Scientist: The target is a TetR family transcriptional regulator from Actinomycetes: MPPTRRTHQRPLSHERIVTTALGLLSRVGLPDLTMRALGAELGVQQSALYHHVANKQTLLGAVADAILARRPTRDTTDLELPWQEVVRQCCRDLHAAVTAYPDGADIVMSMWAFGMGGRAPFDELREILGATGLDARGAKTAARTLLHFVYGHAYDEQSHAQAARSGIASDARPESDFDTGLDIILTGVESLVVR

The binder is a nanobody that starts as: QVQLQESGGGLVQAGGSLRLSCAASGTDFSSYIMGWYRQAPGKQREWVAGIIASYFRSYADFVKGRFTISRDNAKNTVFLQMNSLKPEDTAVYYCNRIPNFGRRGPDPWGKGTQVTVSS

Predicted starting complex, target first:
């Protein structure tokens, strides 16, 4: 007997598919997030999903964007914050967003690399860094360097946590060095801004 | 040279809403810190709101909770959503670049857009 549809469910839509995919990701992780599993979760044939998303990679691009959209929009009382603090807050929010979902760092970084999603953090950091007076190439390179650090650090954290849950690693954690690593990179970027 | 075009003003009753737009031409503004300013008759121009990237927003105390600044970098446009308007919000509204982290940006003011709030 297939499950009965619930009276409070919305009609099938791109938004509902992506929201449901996020929920499924949180429960089963990326390897088990399949179009078949998503169809089952929505109570539809997987062929119905393809009317809204062309393929799994397109879905994962939308999932990457949805993960990133859950970052806070920051309000501040003072736009005179040092640019280093603005960048630090952006990177911390990004780190929190991608680590909130199993395999979130992998999804976001991969979809950005494929050009299929996950672009917002790069555009935001490039804009912030451009405002410091770096030229376009410097701002782009600094933004990419920061993102590689954030995603690499998050990926390492998530991989270690998975290994610990599986009994492969005996140590649940080393002390986090995220803030120190971020400060090392910002010191380097600062030397380019002063020029 | 950068050219800034404000639009979206008009006459509205107190409690109403307006959405202002600021279109930029001549160059990509995605790396600028952008702001809205206003000038009532006989008063000095005053800062209203600012935005860094699409991420950090700041507001003058007299508009907090009523106005929202945003930007669409694909359209090279900054917006000001103004809700719960009061007669004291009556002014010409301008957009411009806020000095970037202690750097002075170009300052040519546009013509602005008139907002008139009737009681």
């Amino acid at each position: 007997m297939p499950p009965t549809r619930r009276t409070h469910q919305r009609p099938l839509s791109h938004e509902r598919i992506v929201t449901t995919a996020l929920g499924l990701l949180s429960r089963v992780g990326l390897p088990d997030l399949t179009m078949r599993a998503l169809g089952a979760e929505l109570g539809v044939q997987q062929s119905a999903l393809y009317h809204h998303v062309a393929n799994k990679q397109t879905l994962l691009g939308a999932v990457a964007d949805a993960i990133l959209a859950r970052r806070p929009t920051r309000d501040t009382t003072d736009l005179e914050l040092p640019w280093q603090e603005v960048v630090r807050q952006c990177c911390r929010d990004l780190h929190a967003a991608v680590t909130a979902y199993p395999d979130g760092a992998d999804i976001v970084m991969s979809m950005w690399a494929f050009g299929m999603g996950g672009r917002a953090p790069f555009d935001e950091l490039r804009e912030i860094l451009g405002a410091t007076g770096l030229d376009a190439r410097g701002a782009k390179t600094a933004a990419r360097t920061l993102l590689h650090f954030v995603y690499g650090h998050a990926y390492d954290e998530q991989s270690h946590a998975q290994a610990a849950r599986s009994g492969i690693a005996s140590d649940a954690r080393p002390e986090s060095d995220f803030d120190t690593g971020l400060d090392i990179i910002l010191t380097g970027v600062e030397s380019l801004v002063v020029r | 040279q950068v050219q800034l075009q404000e639009s979206g003003g008009g006459l509205v009753q107190a409690g109403g809403s307006l959405r202002l737009s600021c279109a930029a031409s001549g160059t990509d503004f995605s790396s600028y810190i952008m702001g809205w300013y206003r000038q009532a008759p006989g008063k000095q121009r005053e800062w209203v709101a600012g935005i860094i990237a699409s991420y950090f927003r700041s507001y003058a105390d007299f508009v907090k909770g009523r106005f929202t600044i945003s930007r669409d970098n694909a359209k090279n446009t900054v917006f000001l959503q103004m809700n719960s308007l009061k007669p004291e919000d009556t002014a010409v509204y301008y957009c411009n670049r806020i000095p970037n982290f202690g750097r002075r940006g170009p300052d040519p003011w546009g013509k602005g857009t008139q907002v008139t709030v009737s009681s």

Which part of the target are we looking at?

Colleague: An extended stretch from Pro72 to Pro82, and neighbouring helices carrying Trp83, Val86, Asp93, Glu127 and Ile128. Every structure and binding outcome here is computed, and none is measured. The starting nanobody has no reliably predicted position on the target.

Scientist: Does Ser54Tyr, in the binder's CDR2 loop, weaken binding?

Colleague: Yes, it is predicted to. A small hydroxyl side chain becomes a large aromatic one, but neither version docks convincingly, so contacts cannot explain the loss. The starting design remains the running best.

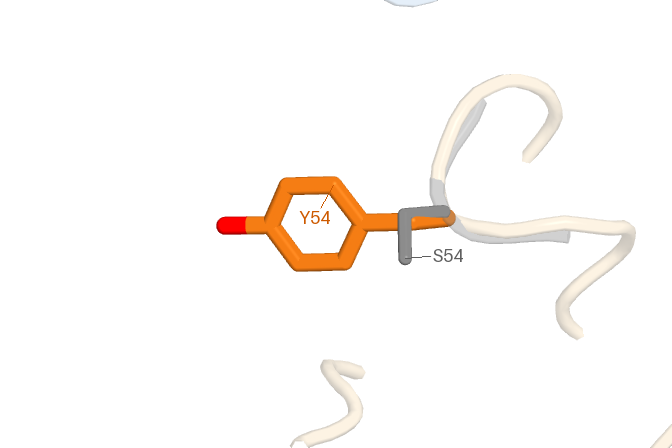
Ser54Tyr, with the old side chain gray and the new one orange; target residues, blue in close-ups, are too distant to appear here. The close-ups each come from a single predicted structure, whose polar contacts are dashed; the text counts only contacts that most of the models share.

Scientist: What is the net effect of Ser54Thr + Ser58Arg + Tyr59Lys?

Colleague: A net loss in predicted binding. CDR2 gains two positive charges and loses a ring, still without a dependable pose. No single substitution can be blamed, and all are dropped.

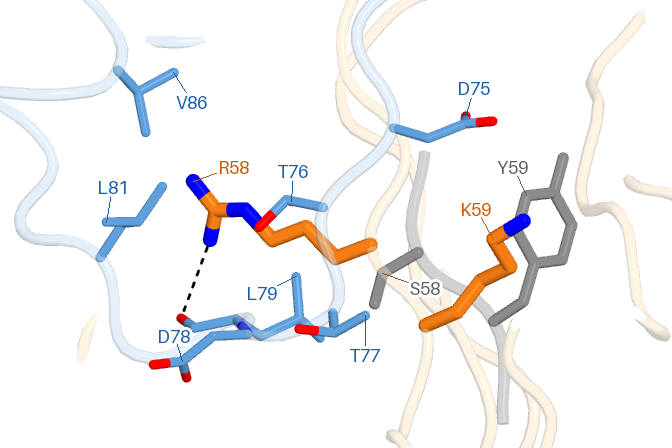
Ser58Arg and Tyr59Lys near target residues Asp75 to Leu79.

Scientist: Is binding diminished in the Ser31Arg candidate?

Colleague: Yes, the prediction has it diminished. A long, positive side chain in CDR1 leaves the placement uncertain, so there is no interface to interpret. The binder keeps Ser31.

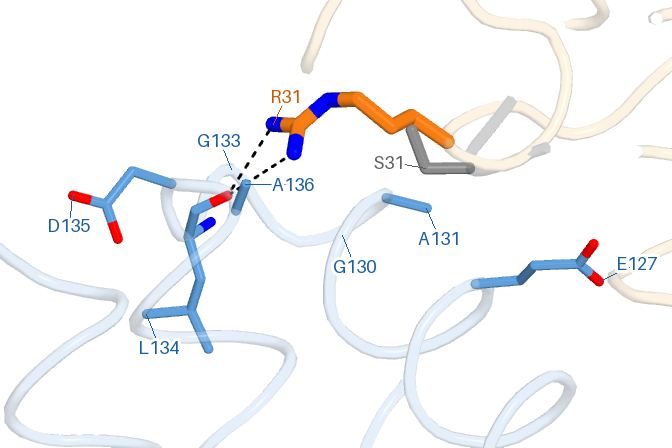
Ser31Arg with target Glu127, Ala131 and Asp135.

Scientist: Does Ile33Thr compromise recognition of the target?

Colleague: Yes, recognition is expected to suffer. This CDR1 side chain stays branched but becomes smaller and more polar. Without a trustworthy pose the cause is unclear, and Ile33 stays.

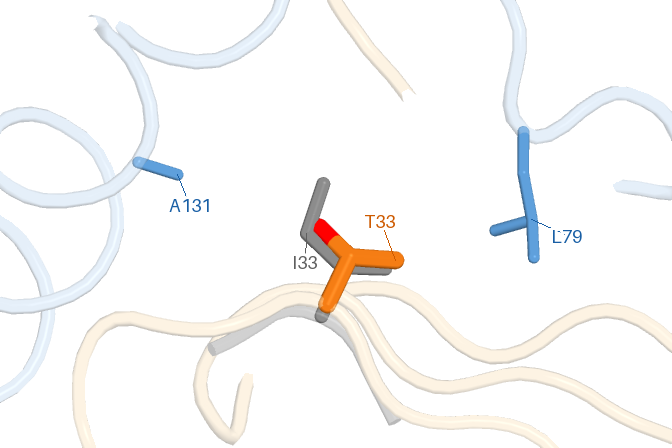
Ile33Thr with target Leu79 and Ala131.

Scientist: Is Ile51Asp + Phe56Tyr + Arg57Met deleterious to binding?

Colleague: Yes, deleterious as modelled. CDR2 gains an acid and a hydroxyl and loses a positive charge. The docking remains unresolved and the effects cannot be separated, so we stay with the starting design.

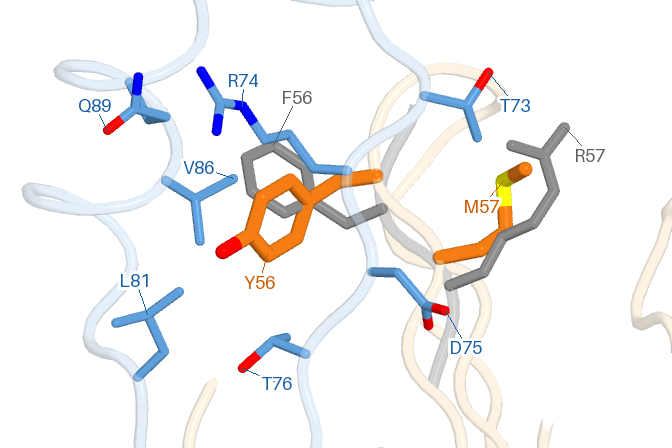
Phe56Tyr and Arg57Met beside target Arg74, Asp75, Leu81 and Val86.

Scientist: Does Phe101Trp, in CDR3, weaken binding?

Colleague: No, it strengthens predicted binding, and a well-defined pose appears. The binder's Trp101 rests against target Pro82, Trp83, Val86, Ile128, Ala131 and Thr132, and hydrogen-bonds to the backbone of target Leu81. The larger ring probably suits this mostly nonpolar patch, and it offers an NH donor that phenylalanine lacks. This candidate becomes the running best.

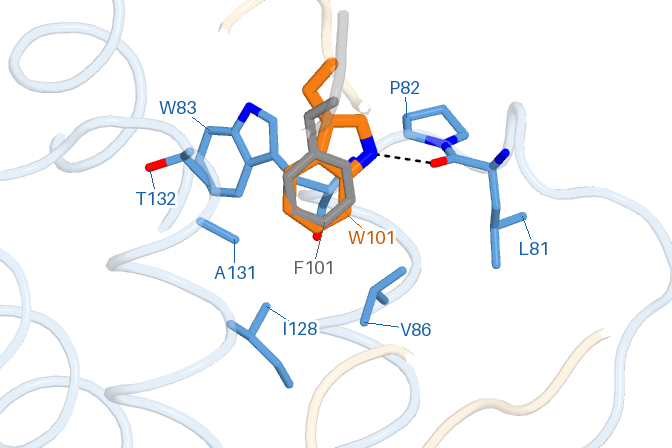
Phe101Trp among target Leu81, Pro82, Trp83, Val86 and Ile128.

Scientist: What is the net effect of adding Phe56Tyr + Ser58Asp + Arg104Phe to it?

Colleague: A large net loss in predicted binding, with the pose no longer reliable. Beforehand, the binder's Phe56 lies against target Arg74, Leu81, Val86 and Gln89. Its Ser58 touches target Thr76 and Leu79 and hydrogen-bonds to the Thr76 backbone, while Arg104 in CDR3 has no consistent partner. Aspartate may fit poorly near the target's Asp75 and Asp78, but it is not tried alone. None of these is kept.

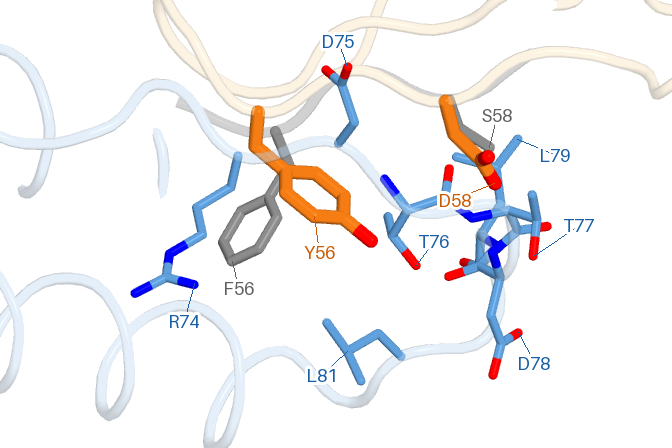
Phe56Tyr and Ser58Asp overlaid on the earlier pose, with target Arg74 to Leu79 and Leu81.

Scientist: Is binding diminished with Ile33Tyr + Tyr55Gln + Ser58Gln?

Colleague: Yes, greatly diminished in the prediction, and the docking becomes uncertain. In the running best, Tyr55 in CDR2 sits against target Arg74, Cys90, Asp93 and Glu124 and hydrogen-bonds to Asp93. Losing that ring is a plausible cause. However, the candidate also enlarges Ile33, which grazes target Ala131, and replaces Ser58 beside target Thr76, so the blame may be shared. The running best stands.

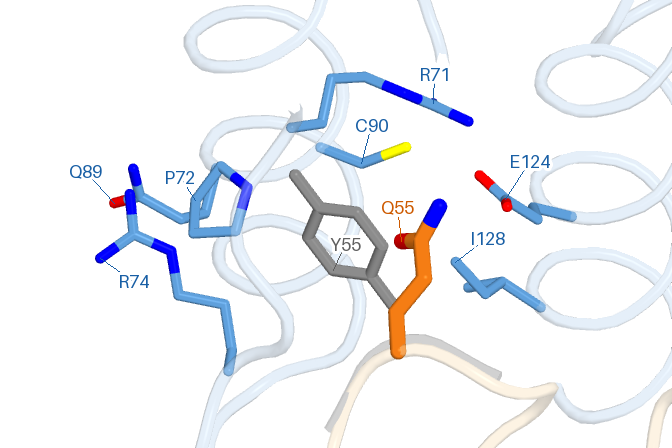
Tyr55Gln overlaid on the earlier pose, with target Arg74, Gln89, Cys90 and Glu124.

Scientist: Does Ser30Val + Ala53Arg + Arg57His compromise recognition?

Colleague: Yes, predicted recognition is severely compromised, and no clear pose survives. Before the change, the binder's Ser30 in CDR1 brushes target Glu127, and Ala53 in CDR2 rests against it. The binder's Arg57 touches target Thr73 and pairs backbone to backbone with Arg74 and Thr76. Arginine may be too bulky at 53, or histidine may disturb that pairing. All three are discarded.

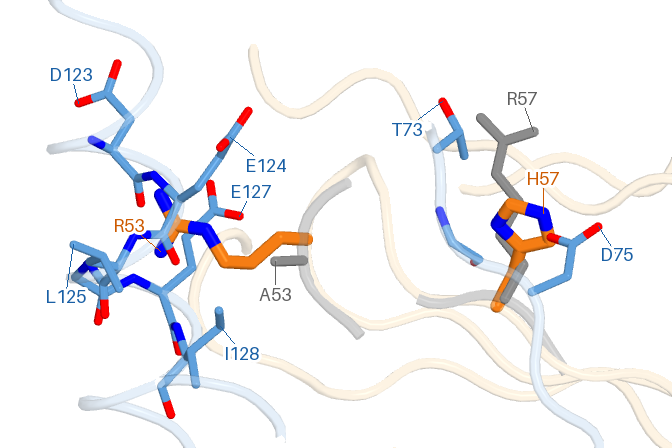
Ala53Arg and Arg57His overlaid on the earlier pose, with target Thr73 to Asp75 and Asp123 to Ile128.

Scientist: Is Ala53Ser deleterious to binding?

Colleague: No, it is predicted to be advantageous. Serine lies against target Glu127 as alanine does, and the binder's Ile52 now reaches target Ile128. A small polar side chain may suit the acidic neighbour and let the loop settle closer. Ser53 joins Trp101 in the running best.

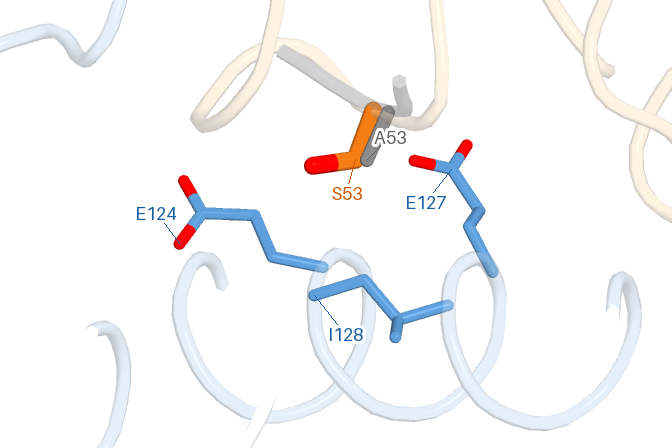
Ala53Ser beside target Glu124, Glu127 and Ile128.

Scientist: Does Ile33Val weaken binding?

Colleague: Yes, according to the prediction. Valine is one carbon shorter, yet both side chains only skim target Ala131, so the contacts do not explain the loss. Ile33 is retained.

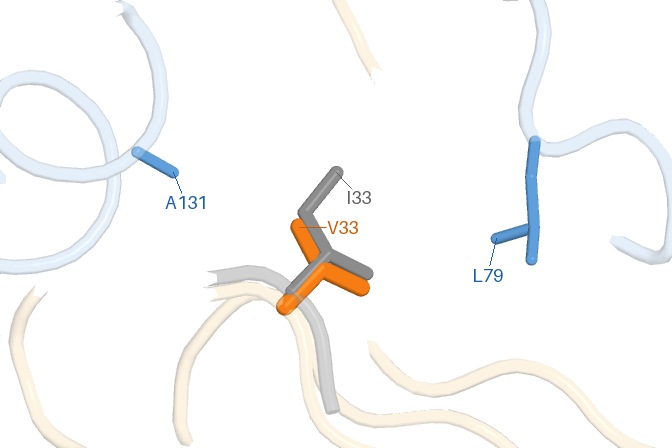
Ile33Val with target Leu79 and Ala131.

Scientist: What is the net effect when the running best takes on Arg57Gly?

Colleague: A large net loss in computed binding, and the placement becomes unreliable. The binder's Arg57 forms a salt bridge with target Asp75 and a main-chain hydrogen bond with target Arg74. Glycine removes the charge and makes the backbone more flexible, which probably undermines both interactions. Arg57 stays.

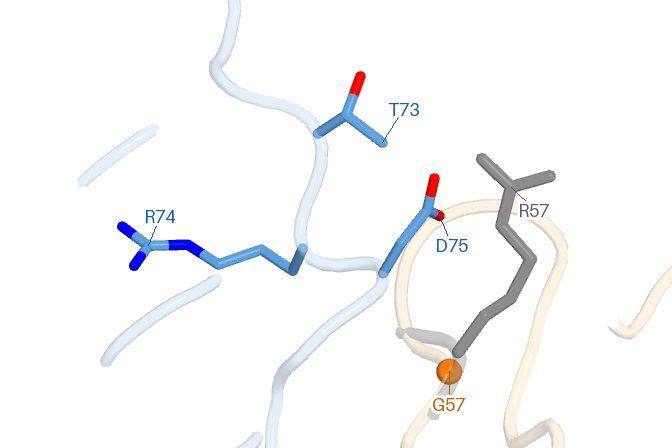
Arg57Gly beside target Thr73, Arg74 and Asp75.

Scientist: Is binding diminished in the Phe56Tyr + Ser58Gln candidate?

Colleague: No, modelled binding is enhanced. The binder's Tyr56 keeps phenylalanine's contacts with target Arg74 and Val86 and adds Thr76, Leu81 and Gln89. Its Gln58 keeps target Leu79 and adds Thr76, while its Ile52 gains target Val86. CDR2 seems to fill the space between strand and helix more completely. Both substitutions are carried forward, although each appears in an earlier losing combination: a group's result says little about any one member.

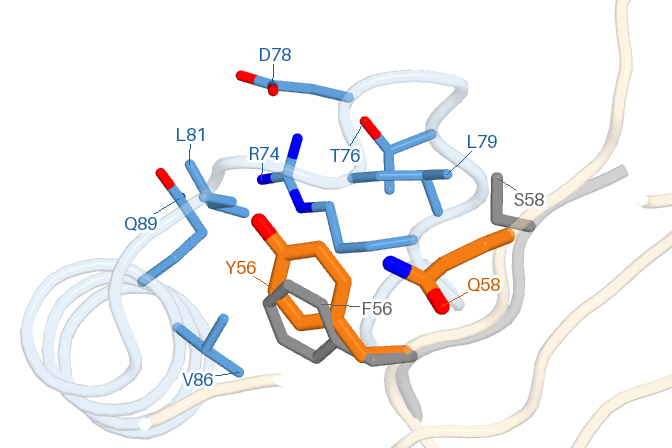
Phe56Tyr and Ser58Gln with target Arg74, Thr76, Leu79, Leu81, Val86 and Gln89.

Scientist: Does Ile52Met compromise recognition?

Colleague: Yes, it is predicted to compromise it badly. Isoleucine at this CDR2 position touches both Val86 and Ile128 of the target, whereas methionine keeps only Val86. Both are hydrophobic, so shape probably matters, with a compact, branched side chain fitting better than a long, flexible one. Methionine is not adopted.

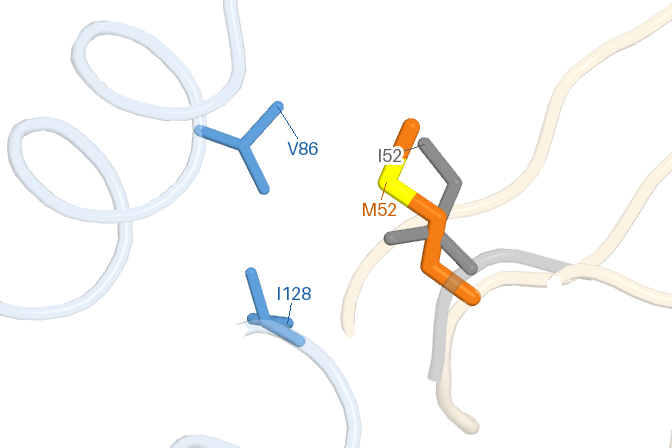
Ile52Met with target Val86 and Ile128.

Scientist: Is Ser54His + Asn100Gly + Trp101Phe deleterious to binding?

Colleague: No, it is computed to be advantageous, though the contacts do not show why. The binder's His54 keeps serine's backbone hydrogen bond to target Glu127. In CDR3, positions 100, 101 and 103 lose their hydrogen bonds to the backbones of target Leu79, Leu81 and Gly130, respectively. Phe101 covers the same target patch as tryptophan, apart from Ile128. All three substitutions enter the running best, so tryptophan is dispensable in this setting.

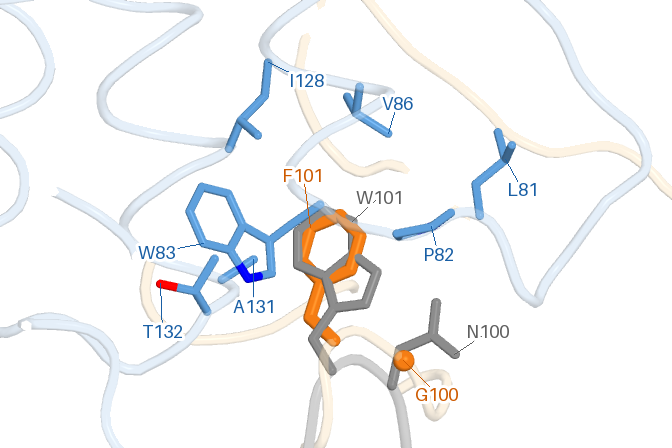
Trp101Phe and Asn100Gly with target Pro82, Trp83, Val86, Ala131 and Thr132.

Scientist: Does Ile52Val + His54Ser weaken binding?

Colleague: Yes, weaker binding is predicted. The binder's Val52 holds target Ile128 but loses Val86. Its Ser54 lacks the backbone hydrogen bond to target Glu127 and only grazes Thr73, Glu124 and Glu127. Elsewhere, the binder's Ser53, Arg57 and Phe101 lose contacts with target Ile128, Thr73 and Pro82, respectively. That suggests a general loosening, and the pair is dropped.

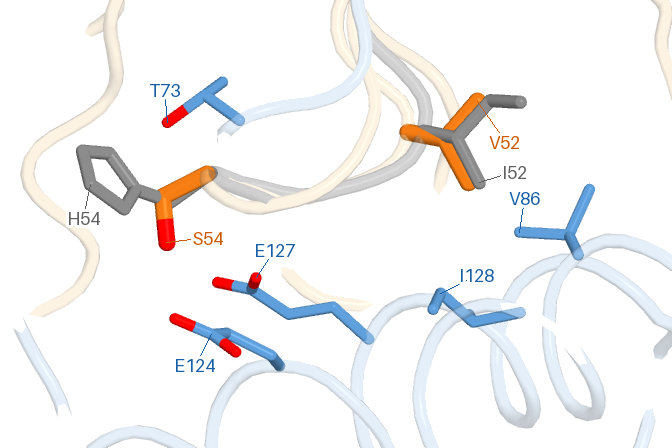
Ile52Val and His54Ser with target Thr73, Val86, Glu124, Glu127 and Ile128.

Scientist: What is the net effect of Ile52Val + Gln58Ala?

Colleague: A net gain in predicted binding. The binder's Val52 keeps target Ile128 and trades Val86 for Leu79. Its Ala58 lies against target Thr77, Asp78 and Leu79, whereas glutamine touches Thr76. The binder's Ser53 gains a hydrogen bond to target Glu127, and its Tyr55 gains one to target Arg74, plus contact with Val86. In exchange, binder Trp47, Ser53 and Tyr56 lose their packing against target Leu79, Glu124 and Arg74, respectively.

The smaller side chains may let CDR2 reseat. Both are kept, but valine appears in a losing pair too, so it cannot be credited alone.

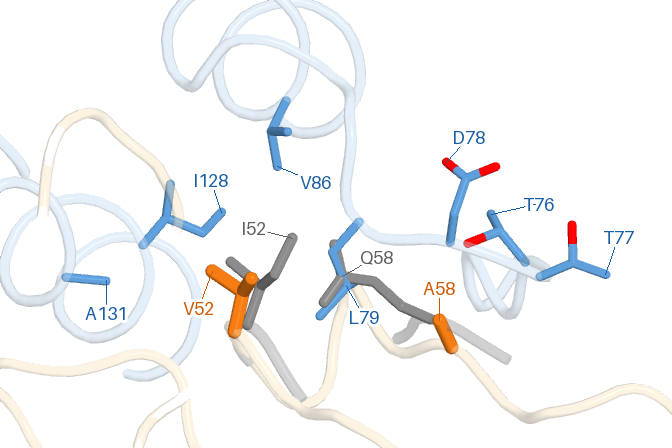
Gln58Ala and Ile52Val with target Thr76 to Leu79, Val86 and Ile128.

Scientist: Which design is best overall?

Colleague: That last candidate, which has a confidently modelled interface and is predicted to bind far better than the start: QVQLQESGGGLVQAGGSLRLSCAASGTDFSSYIMGWYRQAPGKQREWVAGIVSHYYRAYADFVKGRFTISRDNAKNTVFLQMNSLKPEDTAVYYCNRIPGFGRRGPDPWGKGTQVTVSS

It differs from the start by Ile52Val + Ala53Ser + Ser54His + Phe56Tyr + Ser58Ala + Asn100Gly.

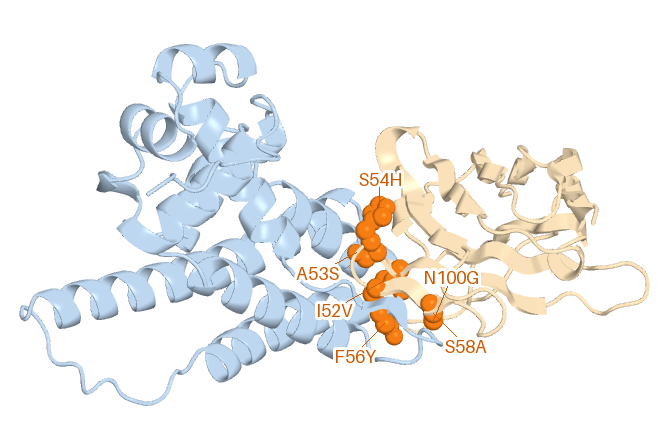
The whole final complex, with the target pale blue, the binder pale orange and side chains that differ from the start as orange spheres.

Scientist: So what does this target want from a binder?

Colleague: The predictions favor an interface carried mainly by CDR2. The binder's Tyr55, Arg57 and Tyr59 pair their backbones with the target strand at Arg74 and Thr76, and the arginine's positive charge meets target Asp75. Tyrosines suit binder positions 55 and 56, where they supply both packing and hydrogen bonds: the first with target Arg74, Cys90 and Asp93, the second around Leu79 to Leu81.

They also favor a branched hydrophobic residue at binder position 52 against target Ile128, a small polar one at 53 beside target Glu127, and, in the combinations tried, histidine at 54 and alanine at 58. CDR3 contributes an aromatic ring at 101 over target Trp83, Ala131 and Thr132. Tryptophan there first brings a defined pose, while phenylalanine serves in the later designs.

The clearest things to avoid in the binder are methionine at 52, glycine at 57, and valine or threonine in place of Ile33. Arginine at 53, glutamine at 55 and aspartate at 58 are also suspect, though their predicted losses come only in combination with other substitutions.